# Shaping a Minibinder for Ribosomal Protein bS6

The binder covers a sheet of strands on the target, together with neighbouring loops and short helices. That target is the small ribosomal subunit protein bS6 from a Deltaproteobacteria bacterium.

Target sequence: MRLYENIVIVAPDCTKEEEEELIKRVQGYMERQGAEIVRVDDWGVRKLAYLIKGKDKGHYFFYLLNMDEGAVTGLDKFYRTMDLILRHMFVVADEKAKEFEKPPEPVVFSEVEGETVRE

Starting binder, 65 residues: MERERERERELERVFERVLERVRGSTPENFDLLYIVFWRYAGEEDFDERIAKRVARRFLRRLRRR

The two are predicted to dock like this:
Amino acid sequence: MRLYENIVIVAPDCTKEEEEELIKRVQGYMERQGAEIVRVDDWGVRKLAYLIKGKDKGHYFFYLLNMDEGAVTGLDKFYRTMDLILRHMFVVADEKAKEFEKPPEPVVFSEVEGETVRE
Amino acid sequence: MERERERERELERVFERVLERVRGSTPENFDLLYIVFWRYAGEEDFDERIAKRVARRFLRRLRRR
Repeated sequence: MRLYENIVIVAPDCTKEEEEELIKRVQGYMERQGAEIVRVDDWGVRKLAYLIKGKDKGHYFFYLLNMDEGAVTGLDKFYRTMDLILRHMFVVADEKAKEFEKPPEPVVFSEVEGETVRE
Repeated sequence: MERERERERELERVFERVLERVRGSTPENFDLLYIVFWRYAGEEDFDERIAKRVARRFLRRLRRR
């Protein structure tokens, strides 16, 4: 088993009921894959660097998961079947990831505001 | 000064290490990649101007794929 960071962007315009159902399905699948949910953080709605499916915002969730590589593959495929999940990423974490207690400040890569020089 | 150049090189190495750790992702997922980069670059010493410069360099490479 290995520690993974899993960041998921959910559609910002789903209802609370839809979001709750999505989360239940995702966490249920994690458990069936043998994943241990070490931490879950709600990072709130954030601006996106680029439009995703016409949306300029998304609801960010952070998962710290202890699981096998096979579970990563299963979750990756599972997320791709869910329309409400706009983006996801898995990154191999180290033990210092458990020390990241604060959600990151929103970091938006704007090509317009405050950057007039085209490199 | 030499501090800024050294910090930029450190951030480049961090970004390369982050790229090596990605295991599954939606395609062209710069938003999430930059957040992970930010987390591993160190919150207290994170120089946003230098980090954006580094990230833009890598972003152009990612977009060309």

The binder's short strand pairs with the target's backbone around F90, while its second helix lies across target I7, W43, Y60 and M89. Every structure and binding verdict here comes from computation rather than experiment. Each round edits the running best and is compared with it.

## Round 1

Q: Binder R23, in the strand, touches target Y4 and V92, pairs with F90 and sits near the like-charged R2. Is R to E at position 23 predicted to bind worse?

A: Yes, worse, so R23 stays. The variant cannot be placed reliably. Reversing the charge looks attractive beside target R2, but arginine's long side chain may contribute more than that repulsion costs.

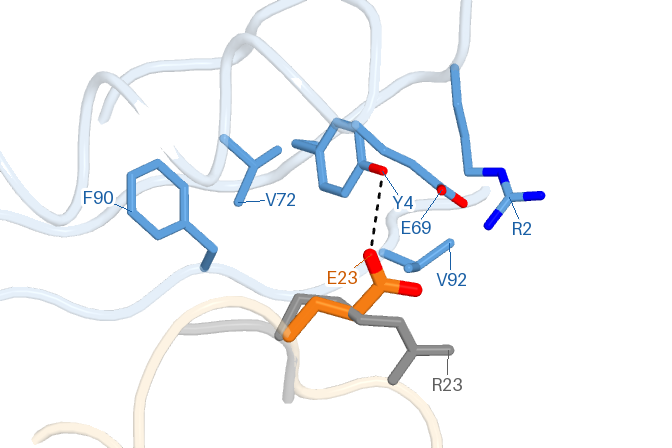
R to E at position 23 near target R2, Y4 and V92, with the old side chain gray, the new one orange and target residues blue. Throughout, dashed lines are the polar contacts of just the one model drawn; some don't hold up in repeat predictions, and the text doesn't count them.

## Round 2

Q: Binder S25 rests against target M89, and its backbone hydrogen-bonds to R80. Should S to G at position 25 be avoided?

A: Not necessarily; it is predicted to be neutral, and S25 stays. Glycine loses M89 but keeps the R80 bond, suggesting that the backbone matters most here.

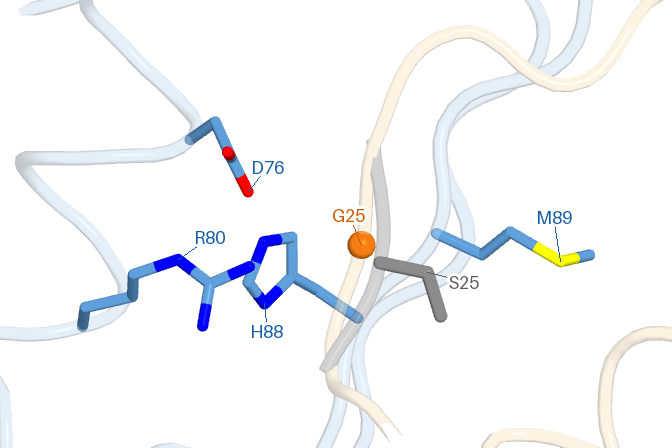
S to G at position 25, with target R80 and M89.

## Round 3

Q: Binder R21, in the first helix, contacts target V92, bonds to its backbone and forms a salt bridge with D94. How does R to F at position 21 fare?

A: Far worse in the prediction, and it is dropped. No dependable binding arrangement emerges. A bulky ring may disturb the backbone pairing at this polar edge.

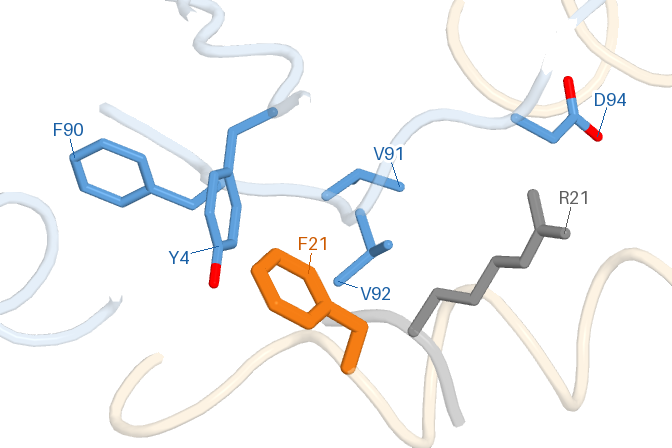
R to F at position 21, with target V92 and D94.

## Round 4

Q: In the second helix, binder L32 nestles among target I7, I9, Y60 and R87 to M89, while binder R39 bridges to E5 and touches F100. Is predicted binding preserved with L to V at position 32 plus R to K at position 39?

A: No, it is reduced, and neither swap is kept. The placement becomes uncertain. Valine may underfill the pocket, or lysine may hold E5 less well; the pairing prevents blaming either alone.

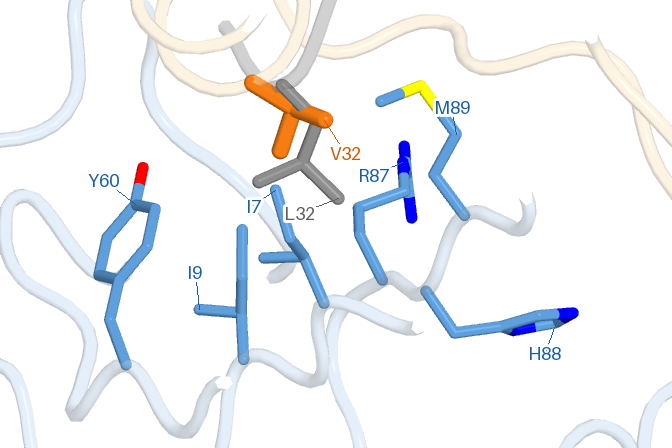
L to V at position 32, with target I7, I9, Y60 and M89.

## Round 5

Q: Binder I35, in the same helix, lies against target W43, Y60 and P104. What consequence does I to K at position 35 have?

A: Predicted binding becomes weaker, so I35 stays. The model finds no convincing fit, probably because burying a charge in this nonpolar patch is costly.

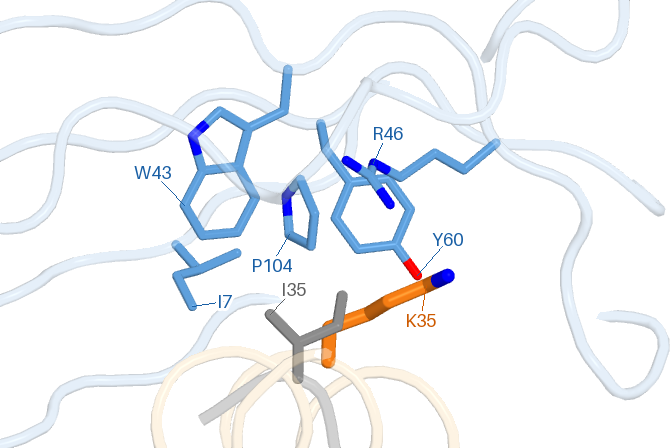
I to K at position 35, with target W43, Y60 and P104.

## Round 6

Q: Binder Y40, further along that helix, hydrogen-bonds to target E5. Does Y to A at position 40 weaken the interaction?

A: No, it is predicted to tighten, and this becomes the running best. Alanine makes no lasting target contact, so the contacts do not explain the gain. Removing the ring may relieve crowding.

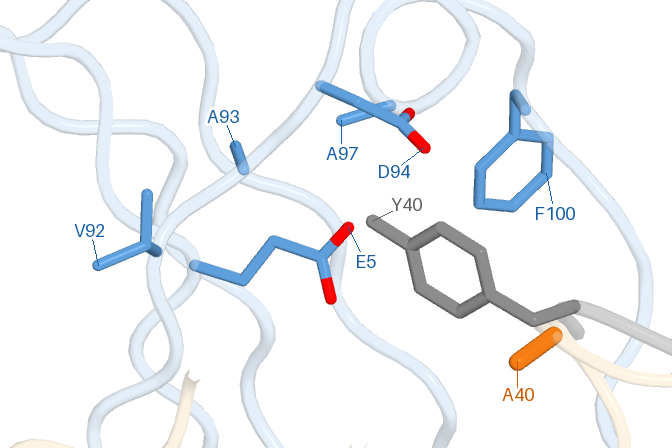
Y to A at position 40, with target E5 and F100.

## Round 7

Q: Binder R39 now touches target F62 alongside its salt bridge to E5. Is R to G at position 39 going to bind worse?

A: Yes, far worse by prediction, so R39 stays. The complex has no trustworthy arrangement. Glycine removes both charge pairing and packing, and may also loosen the helix.

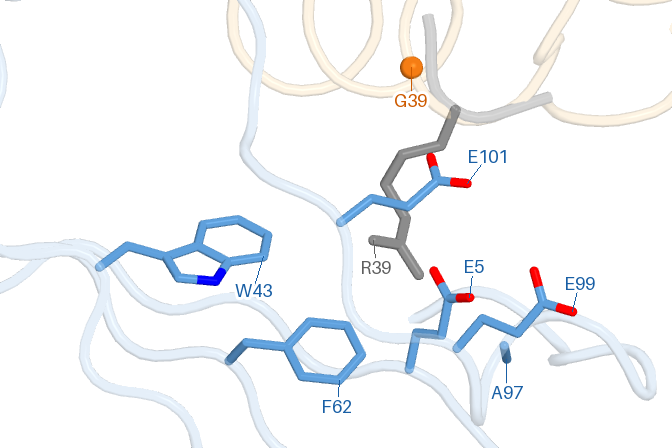
R to G at position 39, laid onto the earlier design's pose, with target E5, W43 and F62.

## Round 8

Q: Binder T26, in the loop after the strand, touches target R87 and hydrogen-bonds to H88's backbone and side chain. Should T to E at position 26 be avoided?

A: Yes, predicted binding drops, and T26 stays. Glutamate holds no steady contact, and binder G24 loses its pairing with target F90, although binder Y34 gains F109. A short hydroxyl side chain probably suits this turn better.

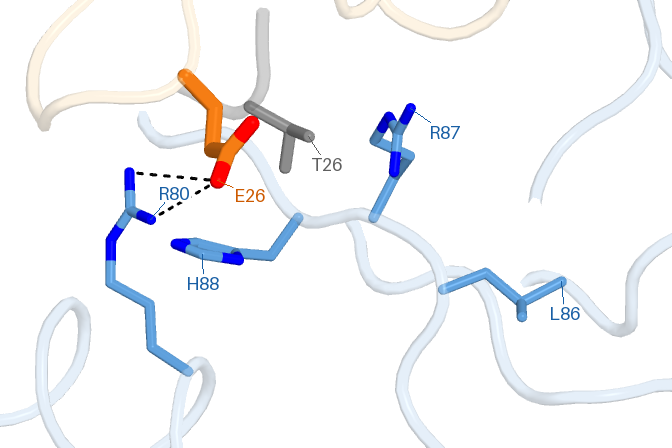
T to E at position 26, with target R87 and H88.

## Round 9

Q: The backbone of binder E28, in the same loop, hydrogen-bonds to target Y50. How does E to G at position 28 compare with the running best?

A: About equally in the prediction, so E28 stays. The Y50 bond and binder G24's pairing with F90 go, but binder S25 gains bonds to target D76 and R80, perhaps compensating.

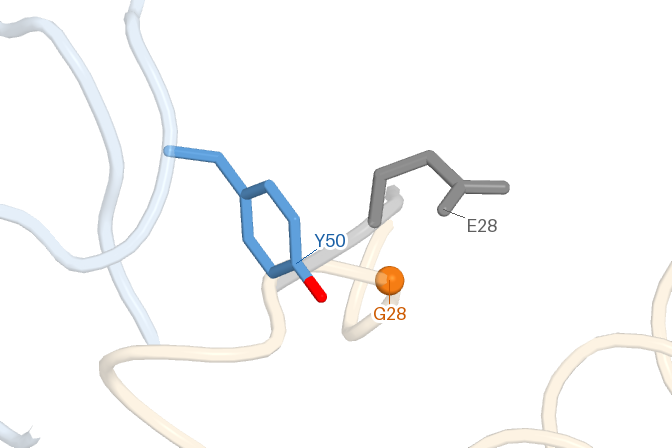
E to G at position 28, with target Y50.

## Round 10

Q: Binder D31, early in the second helix, touches target L48 and A49 and hydrogen-bonds to A49's backbone. Is binding preserved with D to L at position 31?

A: No, it is predicted to fall, and D31 stays. The binder's position becomes unclear. Leucine's side chain cannot make that hydrogen bond, which may help seat the helix.

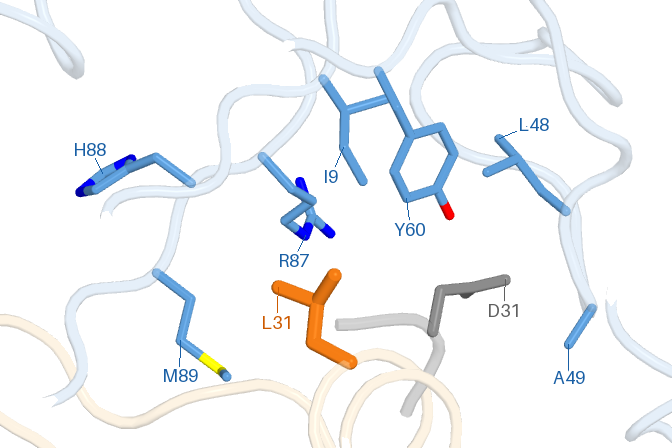
D to L at position 31, with target L48 and A49.

## Round 11

Q: Binder E28 still bonds through its backbone to target Y50. What consequence does E to A at position 28 have?

A: Predicted binding becomes weaker, and the swap is dropped. Alanine only grazes Y50. Binder V22 gains target M89, but binder N29 loses H88 and M89, and binder F30 loses Y50. Since glycine is tolerated, the cause may be loop shape rather than lost charge.

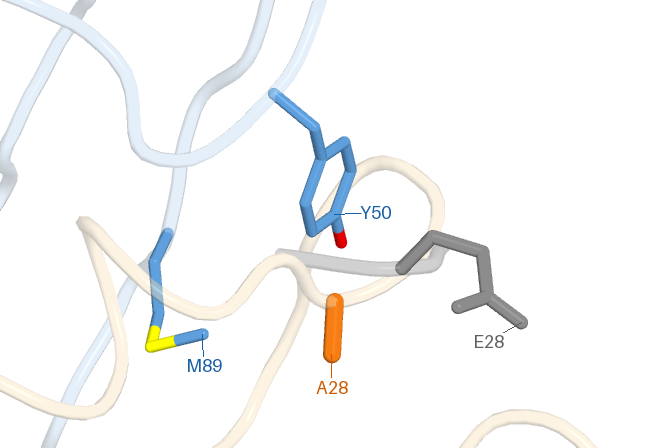
E to A at position 28, with target Y50 and M89.

## Round 12

Q: Binder R23 touches target Y4 and V92 and pairs with F90; binder L33 leans on M89. Does R to L at position 23 plus L to G at position 33 weaken the interaction?

A: Yes, in the prediction it does, and both are dropped. Neither new residue keeps a stable contact. The binder shifts, gaining contacts with target Y50 while losing backbone pairing with F90 and V92. Either swap could be responsible.

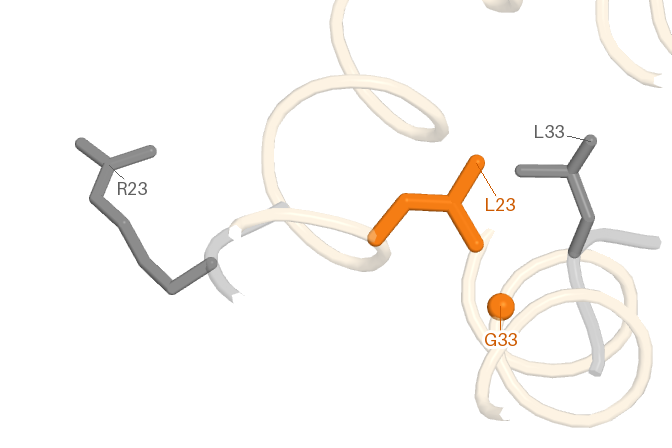
R to L at position 23 and L to G at position 33, with the old binder laid onto the new pose and no target residue close enough to draw.

## Round 13

Q: Binder G24, in the strand, pairs with the backbone of target F90. Is G to A at position 24 going to bind worse?

A: No, it is predicted to bind better and becomes the running best. Alanine keeps the pairing and adds contact with target D76 and F90. Its methyl group probably fills a small gap and steadies the strand.

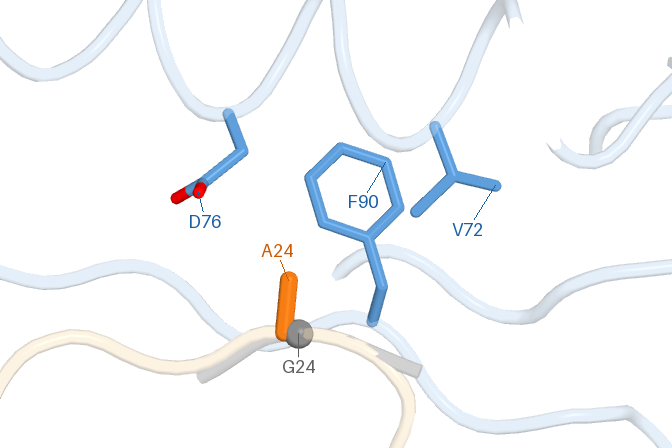
G to A at position 24, with target V72, D76 and F90.

## Round 14

Q: Binder G42, late in the second helix, has no persistent target contact. Should G to A at position 42 be avoided?

A: No, it boosts predicted binding and is carried forward. Alanine reaches target F100, and the binder shifts, with its E28 now resting against target Y50. Added packing and a firmer helix may both help.

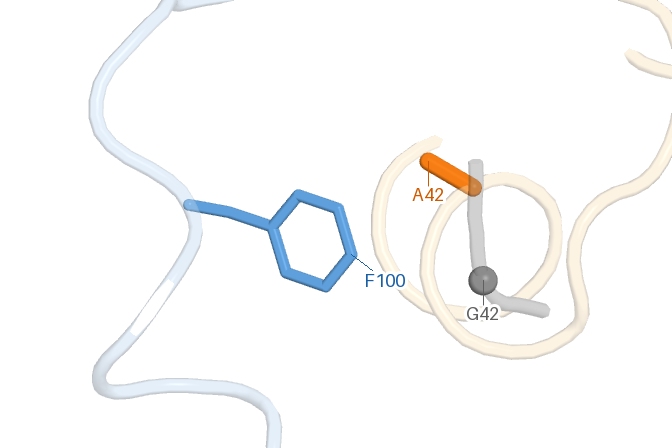
G to A at position 42, with the old binder laid onto the new pose, beside target F100.

## Round 15

Q: Binder R21 touches and pairs with target V92. Binder E43 contacts target K96 and F100, near the like-charged E5 and D94. How does R to N at position 21 plus E to I at position 43 fare?

A: Better by prediction, and both are kept. Asparagine preserves the V92 contacts, while isoleucine lies against K96, A97 and F100. Trading a repelled charge for nonpolar packing plausibly helps, but neither swap is tested alone.

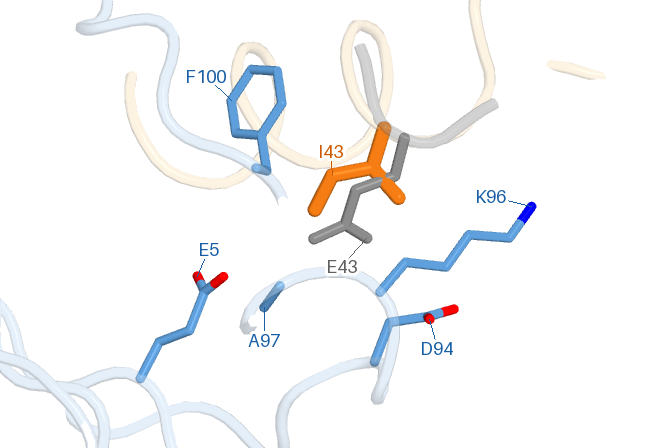
E to I at position 43, with target E5, D94, K96, A97 and F100.

## Round 16

Q: Binder T26 touches target R87 and H88 and bonds to H88's backbone; binder K52, in the third helix, has no steady contact. Is binding preserved with T to S at position 26 plus K to R at position 52?

A: Yes, predicted binding is essentially preserved, and the running best stands. Serine keeps the hydrogen bonds but loses packing against H88, while arginine bridges to target E105. The effects may be small or may cancel.

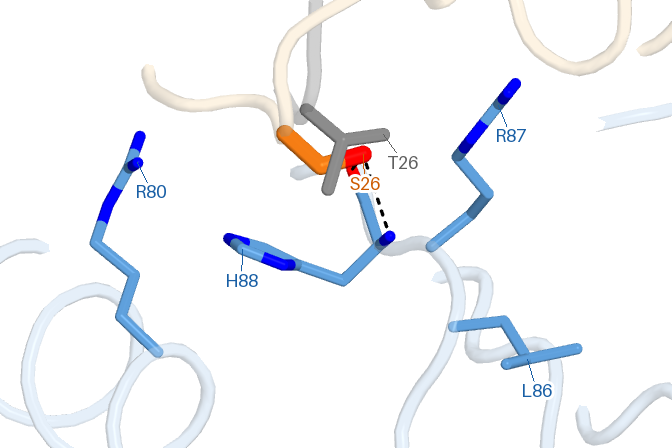
T to S at position 26, with target R87 and H88.

## What this target wants

The overall best comes from round 15 and carries N21, A24, A40, A42 and I43. It is predicted to bind far better than the start, with a confidently modelled interface.

Final binder: MERERERERELERVFERVLENVRASTPENFDLLYIVFWRAAAIEDFDERIAKRVARRFLRRLRRR

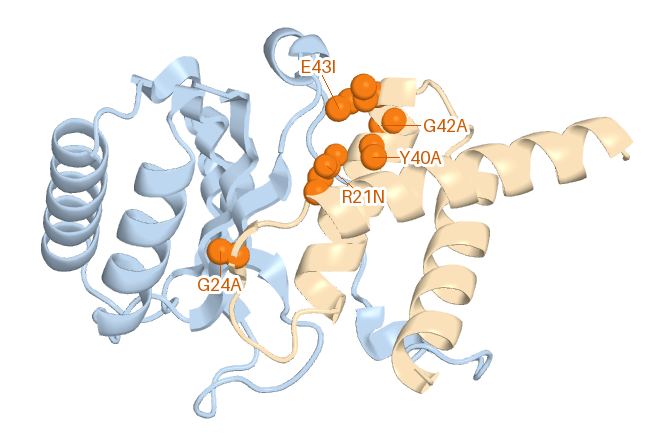
The final complex, with the target pale blue, the binder pale orange and side chains that differ from the start as orange spheres.

The predictions favor intact backbone pairing from binder positions 21 to 26 along target V92, F90 and H88. That stretch suits a polar residue at 21, arginine at 23, alanine at 24 and a short hydroxyl side chain at 26.

In the binder's second helix, they favor aspartate at 31, nonpolar L32 and I35 against the target's sheet, and arginine at 39 for target E5. Alanine suits 40, while A42 and I43 cover target F100.

The predictions argue most strongly against phenylalanine at binder position 21 and glycine at 39. They also disfavor glutamate at 23 or 26, alanine at 28, leucine at 31 and lysine at 35.